Substitutions in a nanobody directed at a SnoaL-like domain

The target was a SnoaL-like domain-containing protein from Pseudomonadota, possibly represented here by a single domain.

Target sequence: MSNQIEHQRISALLDREEIRILRQHYSELLDGNNAERMDEVFTEDAEVVVTVGSMKGIAAIKQSLADAYQQFDTQQRAHFPFVHAITNHNIIITGENSATGSCYLLDLVTDRPSAQHPFLLVGRYQDEYARVNGEWRIAKTALDVVWPHAESDK

Starting nanobody (VHH), numbered sequentially along the chain: QVQLVESGGGSVQAGGSLRLSCAASGRTISNYAMAWFRQAPGKERENVAVISNDGDSAYYAESVKGRFTISRDNAKNTVYLQMNSLKPEDTAVYYCAALVSWETNYAGPEGYGYWGQGTQVTVSS

Structure prediction before any mutation:
């Protein structure tokens, strides 16, 4: 049995688990109104891409998330009225310090009456990950809205 | 805080044109995707057009494609809606809005945190 092959498989397993935890940590920080801690999740020069634009660098990302929280939390709660649930997280290790992945986002609104469904959107993240100083971070993420479809996209 | 003020509304005959402006103050809009929404009496507010924060991409409701053009001038902190070939069905209050939540459906109103007070557009047959 080759120790090299087994070591590589174990290292890949550990890296995938750390990346899954990273993506969960993003949701925890986001839902907990912790925009100032997003350097725990993103690289310094990270890029966020959405259909209607992009943000480059950790300062722009933090400011955008803080602006969003300020607009939506009129009751000054300790967290957003959302749950960002992540599922189907596929991860591909592409090098010692690099990986890619995808996952679905279930964005759930928590302050709707219980007679209404909670979904704001179903999305899909397309991610690039980098290991920086021994820690995995998101280097790039792109959000594609799976549902609802914008009528203007035709 | 961002304040948005629409102008350029009014009455026009069917087939005519109007240009709406949305002047922003308090903060530059260069980091926000910007949109126009409209609301006719008795109807829900609906998306008309969206423009990306850098101005490179624009998206339109099917009912206005080919007739309306959204644009922005970030140096003037202003967004425009050029409305050509106007129809009576375009009669509505038009609202300018800024998208503050990047993880949302840009065609729905939920991610827009700053709204103008609206400007009336009336198209007579």
């Amino acid at each position: 049995m080759s120790n090299q092959i087994e070591h590589q498989r174990i290292s890949a397993l550990l890296d995938r688990e750390e990346i899954r935890i990273l993506r969960q940590h993003y949701s925890e920080l986001l839902d907990g109104n912790n925009a100032e801690r997003m350097d725990e999740v993103f690289t310094e020069d990270a890029e966020v891409v959405v259909t209607v634009g992009s943000m480059k660098g950790i300062a722009a990302i933090k400011q955008s998330l803080a602006d969003a929280y300020q607009q939506f939390d009129t009751q000054q709660r300790a967290h957003f009225p959302f749950v960002h649930a992540i599922t189907n997280h596929n991860i591909i290790i592409t090098g010692e310090n690099s990986a890619t992945g995808s996952c679905y986002l279930l964005d759930l609104v928590t302050d709707r009456p219980s007679a209404q469904h909670p979904f704001l959107l179903v999305g899909r993240y397309q991610d690039e990950y980098a290991r920086v100083n021994g820690e995995w971070r998101i280097a790039k993420t792109a959000l594609d809205v799976v549902w609802p479809h914008a009528e203007s996209d035709k | 805080q961002v304040q948005l003020v629409e102008s350029g509304g009014g009455s026009v005959q069917a087939g005519g044109s109007l240009r709406l402006s949305c002047a922003a103050s308090g903060r530059t809009i260069s980091n926000y995707a910007m949109a126009w929404f409209r609301q006719a009496p008795g109807k829900e507010r609906e998306n008309v057009a969206v423009i990306s924060n850098d101005g490179d991409s624009a998206y339109y409701a099917e009912s206005v494609k080919g007739r309306f053009t959204i644009s922005r001038d970030n140096a003037k902190n202003t967004v425009y809606l050029q409305m050509n070939s106007l129809k009576p069905e375009d009669t509505a209050v038009y609202y300018c809005a800024a998208l503050v939540s990047w993880e949302t459906n840009y065609a729905g109103p939920e991610g827009y945190g700053y709204w103008g007070q609206g400007t009336q557009v009336t198209v007579s047959s």

Every structure and outcome described here was predicted by computation, and none was measured.

The first mutant combined S52R in CDR2 with Y106F in CDR3. In the starting design, which served as the initial reference, binder S52 rested against target V52 and binder Y106 against target T51 and V52. The pair was predicted to be harmless but brought no advantage, so the reference stood. The arginine extended to target G53, the phenylalanine kept only T51, and binder Y59 exchanged its hold on T51 and V52 for contact with target E151. Gains and losses around this loop apparently cancelled.

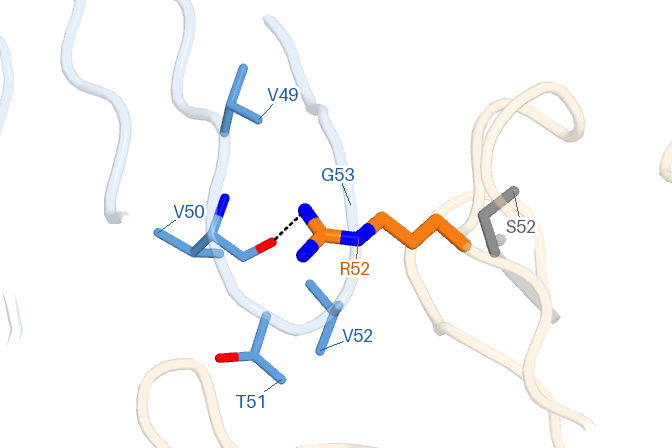
S52R beside target residues V49 to G53, with the old side chain in gray, the new one in orange and the target in blue. Dashes in these pictures mark polar contacts in a single prediction; the description keeps to bonds found in a majority of the models.

E103S and N105F were made together in CDR3. Binder E103 had hydrogen-bonded to target Y26, H84 and Y125 and lain against L143, while binder N105 met target P148. The modelled interface deteriorated. Although the phenylalanine spread across target P148, H149 and A150, the serine only grazed D107, L121 and L143. It was probably too short to reach the glutamate's partners, a loss that extra surface contact did not repay.

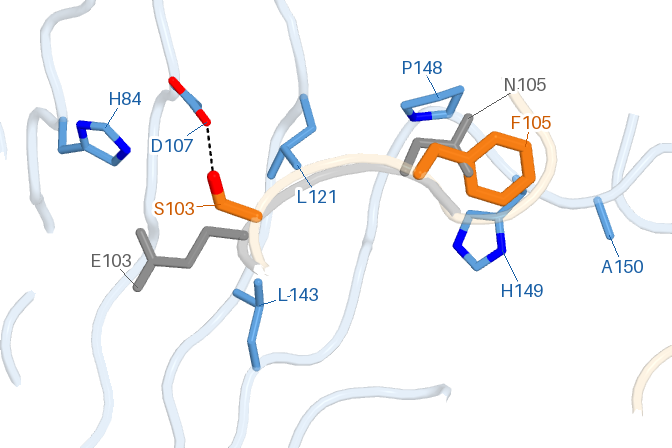
E103S and N105F with target H84, D107, L121, L143 and P148 to A150.

The next mutant carried S52D and V100R, replacing the serine beside target V52 and a CDR3 valine that lay against target A68 and Q71. The substitutions were predicted to be very harmful, and the nanobody could no longer be placed reliably. A long, charged arginine may have fitted poorly against the helix, or the aspartate may have been unwelcome beside a nonpolar valine; the two effects could not be separated.

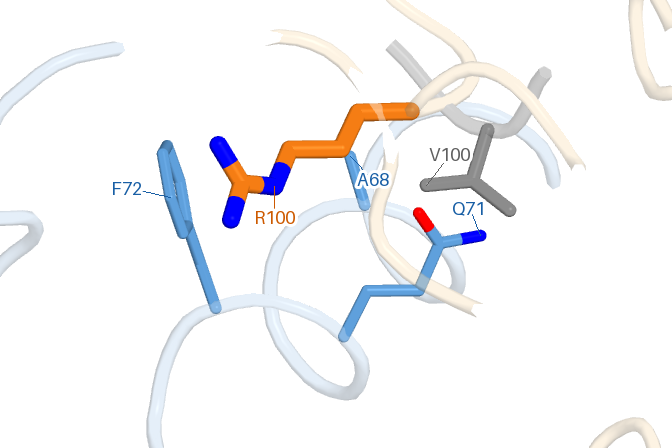
V100R with target A68, Q71 and F72.

E103K and N105V returned to the glutamate bonded to target Y26, H84 and Y125 and the asparagine beside target P148. This combination was predicted to be harmful. The lysine bonded to target H84 and formed a salt bridge with D107 but missed the tyrosines, and the valine met V145 instead of P148. Binder N53 and Y59 also lost their hydrogen bonds to target V52 and T51, respectively. The new salt bridge seemed insufficient to replace the original network.

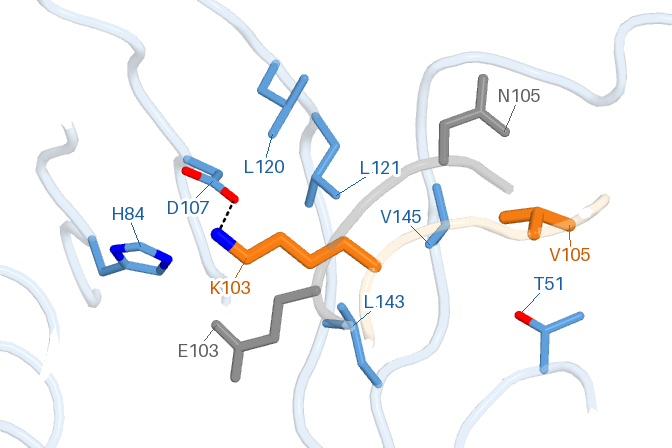
E103K and N105V with target residues including H84, D107, L121 and V145.

I29N altered a CDR1 residue with no consistent target contact, and its companion E103D shortened the glutamate that reached target Y26, H84 and Y125. The modelled interface deteriorated relative to the reference. The asparagine remained uninvolved, and binder W102 gained a hydrogen bond to target S64, but the aspartate lost the glutamate's bonds and sat near the like charge of target D107. With serine, lysine and aspartate all missing the tyrosines, the site appeared to need both the length and the chemistry of glutamate, although each had been accompanied by another substitution.

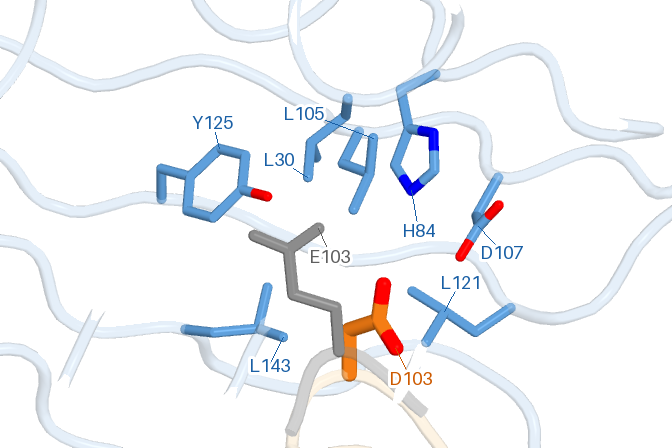
E103D with target residues including H84, D107, Y125 and L143.

R27N in CDR1 was paired with N53Y in CDR2. Binder R27 had formed a salt bridge with target D67, and binder N53 had hydrogen-bonded to the backbone of target V52 and S54. The modelled interface deteriorated severely, leaving no dependable binding arrangement. Losing the charge pair, or crowding a tyrosine against the target backbone, could each have contributed.

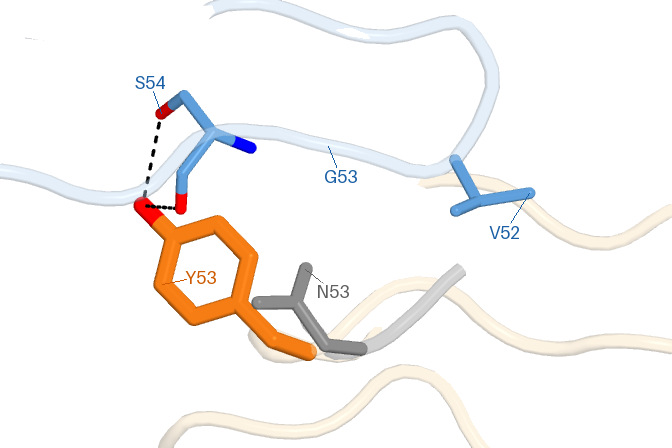
N53Y with target V52, G53 and S54.

Y106R and A107Y changed adjacent CDR3 residues, a tyrosine lying on target T51 and V52 and an alanine touching target A150. The modelled interface improved, and this mutant became the reference. The arginine hydrogen-bonded to the backbone of T51, and the new tyrosine stayed on A150. Binder W102 gained a backbone hydrogen bond with T51 and binder N53 settled against target V52 and G53, although binder Y32, S52 and Y59 each lost interactions. A closer fit along the T51 loop was a plausible explanation, but neither substitution could be credited alone.

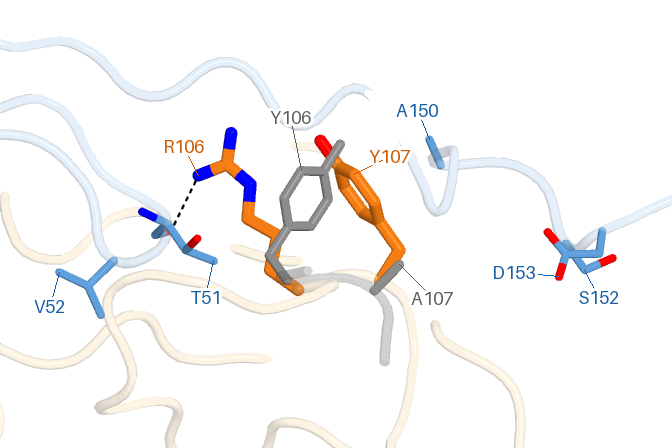
Y106R and A107Y with target T51, V52, A150, S152 and D153.

On this background, L99F enlarged a CDR3 leucine that touched target T51, and G108R replaced a glycine with no regular partner on the target. Together they were predicted to be strongly harmful, and no credible placement emerged. The phenyl ring might have crowded the T51 loop, or the CDR3 conformation might have depended on glycine's flexibility.

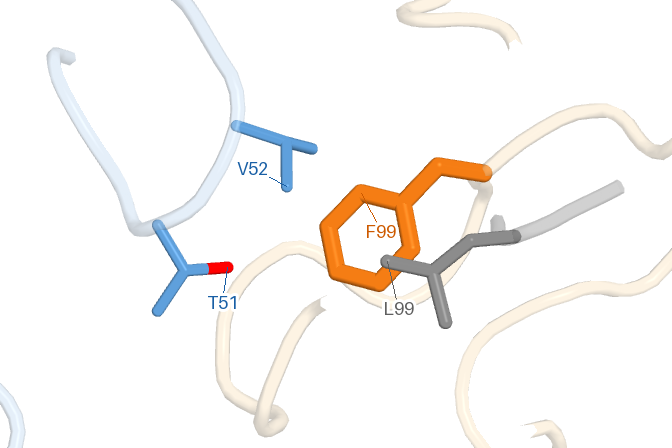
L99F with target T51 and V52.

Another mutant joined D54N in CDR2 to W102K in CDR3. Binder D54 only brushed target S54, whereas W102 nestled among target V48, V50, M55, I61 and L65 and hydrogen-bonded to T51 and S64. The modelled interface deteriorated drastically, and the position of the nanobody became uncertain. W102K was the likelier cause, since it offered a flexible, charged chain to a largely hydrophobic pocket previously filled by an indole ring.

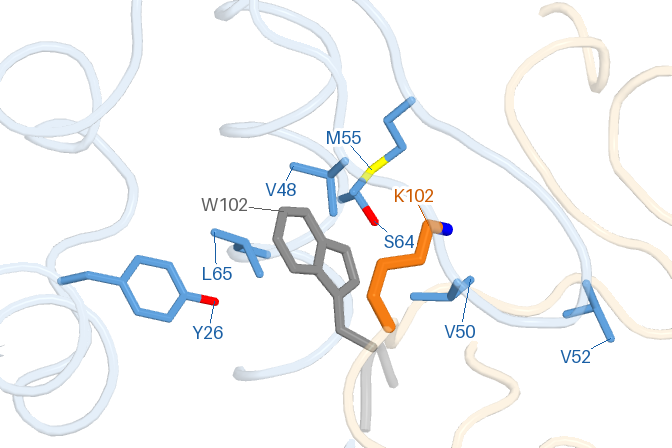
W102K with target residues including V48, V50, M55 and L65.

N105I was examined alone, replacing the binder asparagine that lay against target P148. It was predicted to be highly harmful. The isoleucine contacted target T51 and V145 instead, while binder N53, V100 and S101 lost their packing on target V52, A68 and F72, respectively. These scattered losses suggested that the asparagine helped to position CDR3. The earlier mutants with phenylalanine or valine here were consistent with a preference for the small polar residue.

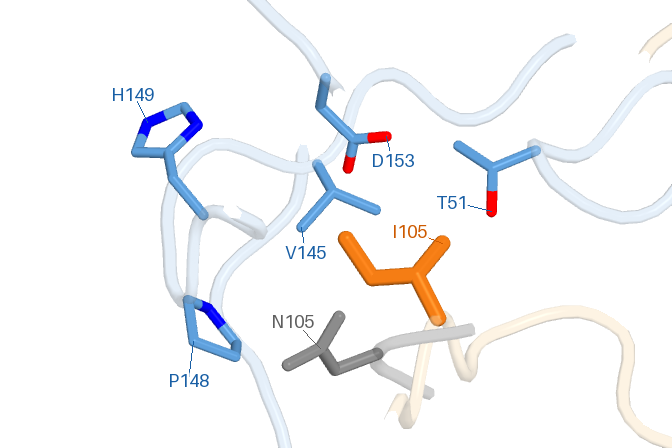
N105I with target T51, V145, P148, H149 and D153.

G108R was then made by itself, at the CDR3 glycine that lacked a stable target contact. The substitution was predicted to be helpful and was carried into the reference. The arginine made only glancing contact with target D153, and binder S101 gained a backbone hydrogen bond with target V52. Charge complementarity or a better-ordered loop may have helped, though such sparse contacts did not fully explain the gain. The result also implicated L99F in the earlier loss from the double mutant.

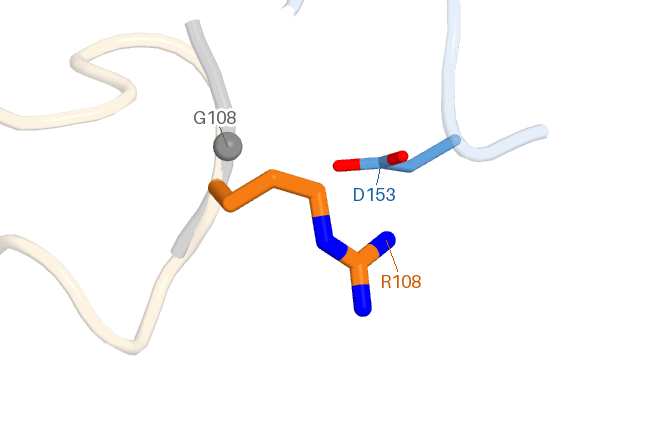
G108R with target D153.

R27H and G113L followed. Binder R27 paired with target D67 and hydrogen-bonded to Q70, while G113 in CDR3 only skimmed target Q71. The modelled interface neither improved nor deteriorated appreciably, and the reference was kept. The histidine retained a hydrogen bond to D67, the leucine lightly touched target Q71 and F72, and binder S101 lost its backbone bond to target V52. A full salt bridge at position 27 thus seemed dispensable in this setting.

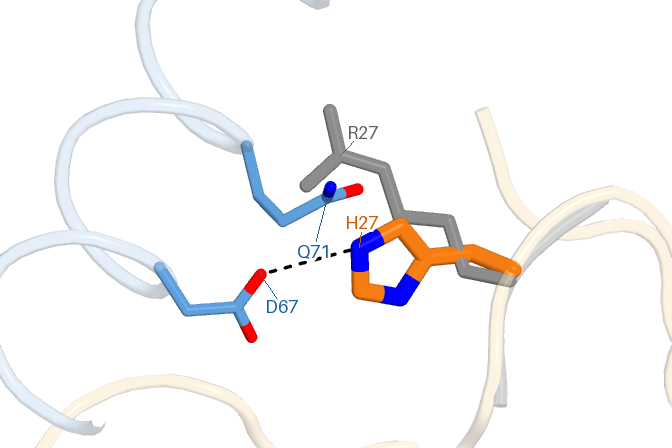
R27H with target D67 and Q71, showing the old binder superimposed on the new pose.

Y32F in CDR1 and Y59K in CDR2 replaced tyrosines of which the first grazed target V52 and D67 and the second rested on target A150. Both together were predicted to be harmless, without displacing the reference. The phenylalanine still brushed V52, and the lysine found no lasting partner. Neither the Y32 hydroxyl nor the Y59 ring appeared to contribute much at this stage.

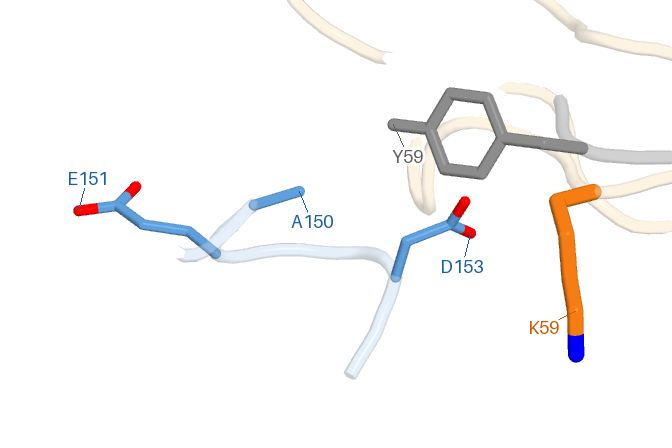
Y59K with target A150, E151 and D153.

Y32S was combined with Y112V, removing the CDR1 ring near target V52 and D67 and a CDR3 ring at the edge of target Q71. Here the modelled interface deteriorated. The serine stayed marginally in touch with V52 and the valine made no steady contact, while binder L99 and S101 lost interactions with target V52 and binder N105 left P148. Since phenylalanine had been tolerated at position 32, one or both rings may have supported the binding loops more than they engaged the target.

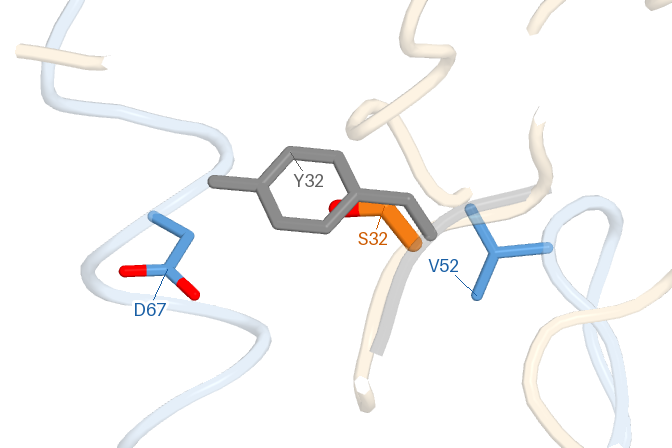
Y32S with target V52 and D67.

The single substitution S101K replaced a CDR3 serine that touched target F72 and shared a backbone hydrogen bond with target V52. The modelled interface improved, making this mutant the new reference. The lysine ran along target F72, F80, F82 and L120, hydrogen-bonded to H84 and formed a salt bridge with D107. Binder E103 now packed against H84, and its unfavorable approach to D107 was absent from this model. Lysine probably suited the site because its hydrocarbon stem could cover the aromatic residues while its amine met the acid. Unlike E103K, it reached D107 without sacrificing the glutamate.

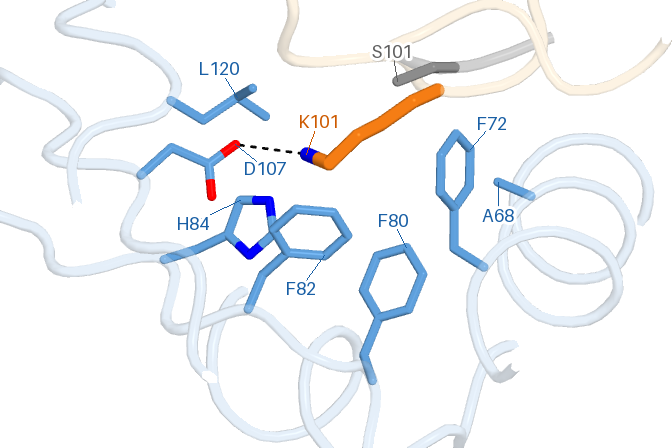
S101K with target residues including F72, F80, F82, H84, D107 and L120.

W102S and N105L were introduced next. The tryptophan occupied the pocket lined by target Y26, F42, V48, V50, M55, I61 and L65, and the asparagine hydrogen-bonded to the backbone of target P148. The modelled interface deteriorated sharply. The nanobody shifted on the target, with the serine just reaching target L121 and the leucine holding no consistent contact, and binder V100 and K101 lost target A68 and F82, respectively. An emptied pocket and a missing hydrogen bond were both likely contributors, in line with the earlier mutants at these positions.

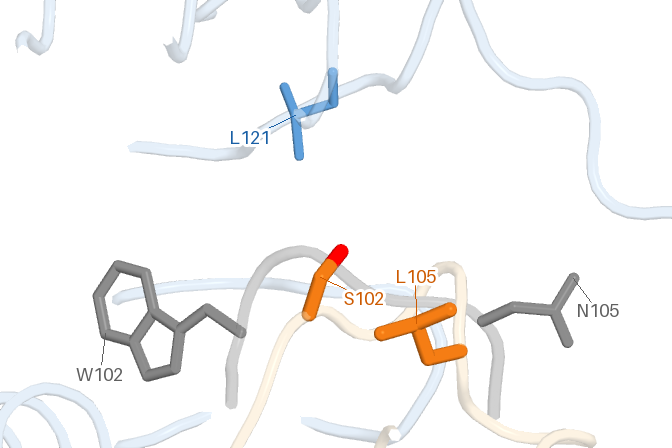
W102S and N105L with target L121, showing the old binder superimposed on the new pose.

G111H and G113L added side chains to CDR3 where G111 had grazed target F72 and G113 had bonded through its backbone to target Q71. The pair was predicted to be helpful and entered the reference. The histidine lay against target L120 and P148 and hydrogen-bonded to the L120 backbone, while the leucine covered Q71 and F72. In CDR1, R27 gained contact with target Q71, and N31 with Q63 and S64. Both new side chains seemed to occupy previously unused surface. G113L had given no gain alongside R27H, which hinted at a role for H111, but the background had since changed.

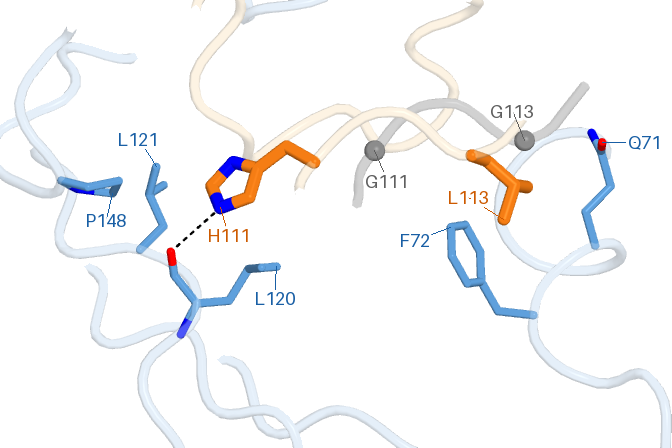
G111H and G113L with target Q71, F72, L120, L121 and P148.

S52L was paired with the reversion R106Y. Binder S52 lay loosely beside target V52 and G53, and binder R106 rested on target T51 and bonded to its backbone. The modelled interface was essentially unchanged, so neither substitution was retained. The leucine packed more fully on V52 and G53, the tyrosine kept T51 without the hydrogen bond, and binder N105 lost its packing on target P148. Either the arginine's bond mattered little or the leucine compensated for it.

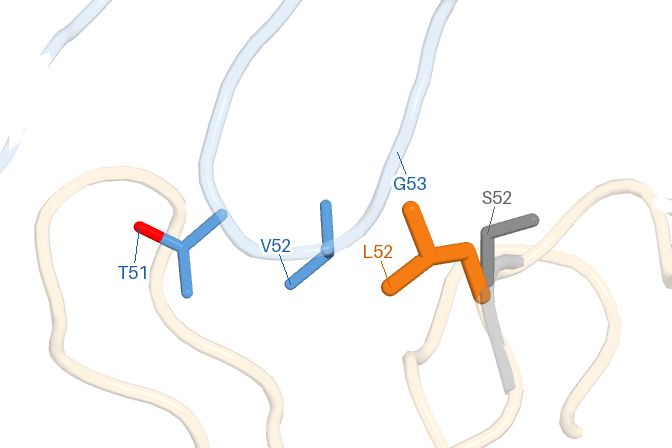
S52L with target T51, V52 and G53.

The best design overall therefore carried S101K, Y106R, A107Y, G108R, G111H and G113L, all in CDR3. Its modelled interface was greatly improved over that of the starting nanobody and was predicted with confidence.

Final sequence: QVQLVESGGGSVQAGGSLRLSCAASGRTISNYAMAWFRQAPGKERENVAVISNDGDSAYYAESVKGRFTISRDNAKNTVYLQMNSLKPEDTAVYYCAALVKWETNRYRPEHYLYWGQGTQVTVSS

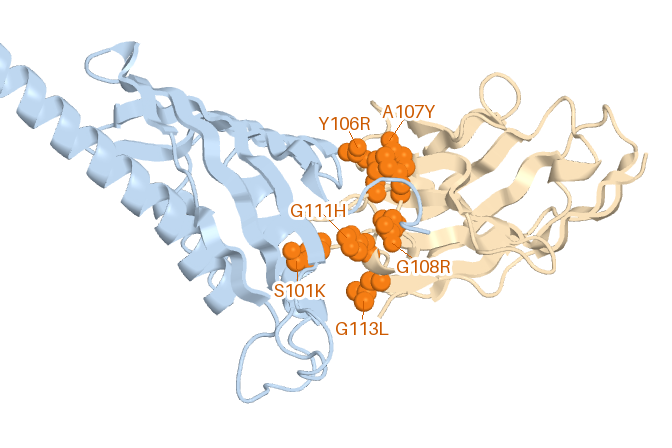
The whole final complex, with the target in pale blue, the binder in pale orange and the side chains that differ from the start as orange spheres.

Taken together, the predictions favored an interface centered on binder positions 101 to 103. Position 102 called for a large aromatic residue, tryptophan, in the hydrophobic pocket around target V48, V50, M55 and L65. Position 103 favored glutamate, long enough to bond to target Y26 and Y125, even though it lay near target D107 in the final model. Position 101 favored lysine, crossing target F72 and F82 to pair with D107. Around this core, the models preferred binder N105 against target P148, binder N53 along the backbone of target V52 and S54, and moderately sized aliphatic residues at binder 99 and 100. Further gains came with arginine at 108, with the R106 and Y107 pair, and with H111 and L113 together over target L120, P148, Q71 and F72. Binder positions 27, 52, 59 and 106 tolerated some variation.

The predictions argued against hydrophobic replacements for binder N105 and against phenylalanine at 99. On the evidence of double mutants, they also disfavored small or charged residues at 102, shorter or positive residues at 103, and stripping the rings from 32 and 112 together, as well as the pairs S52D with V100R and R27N with N53Y.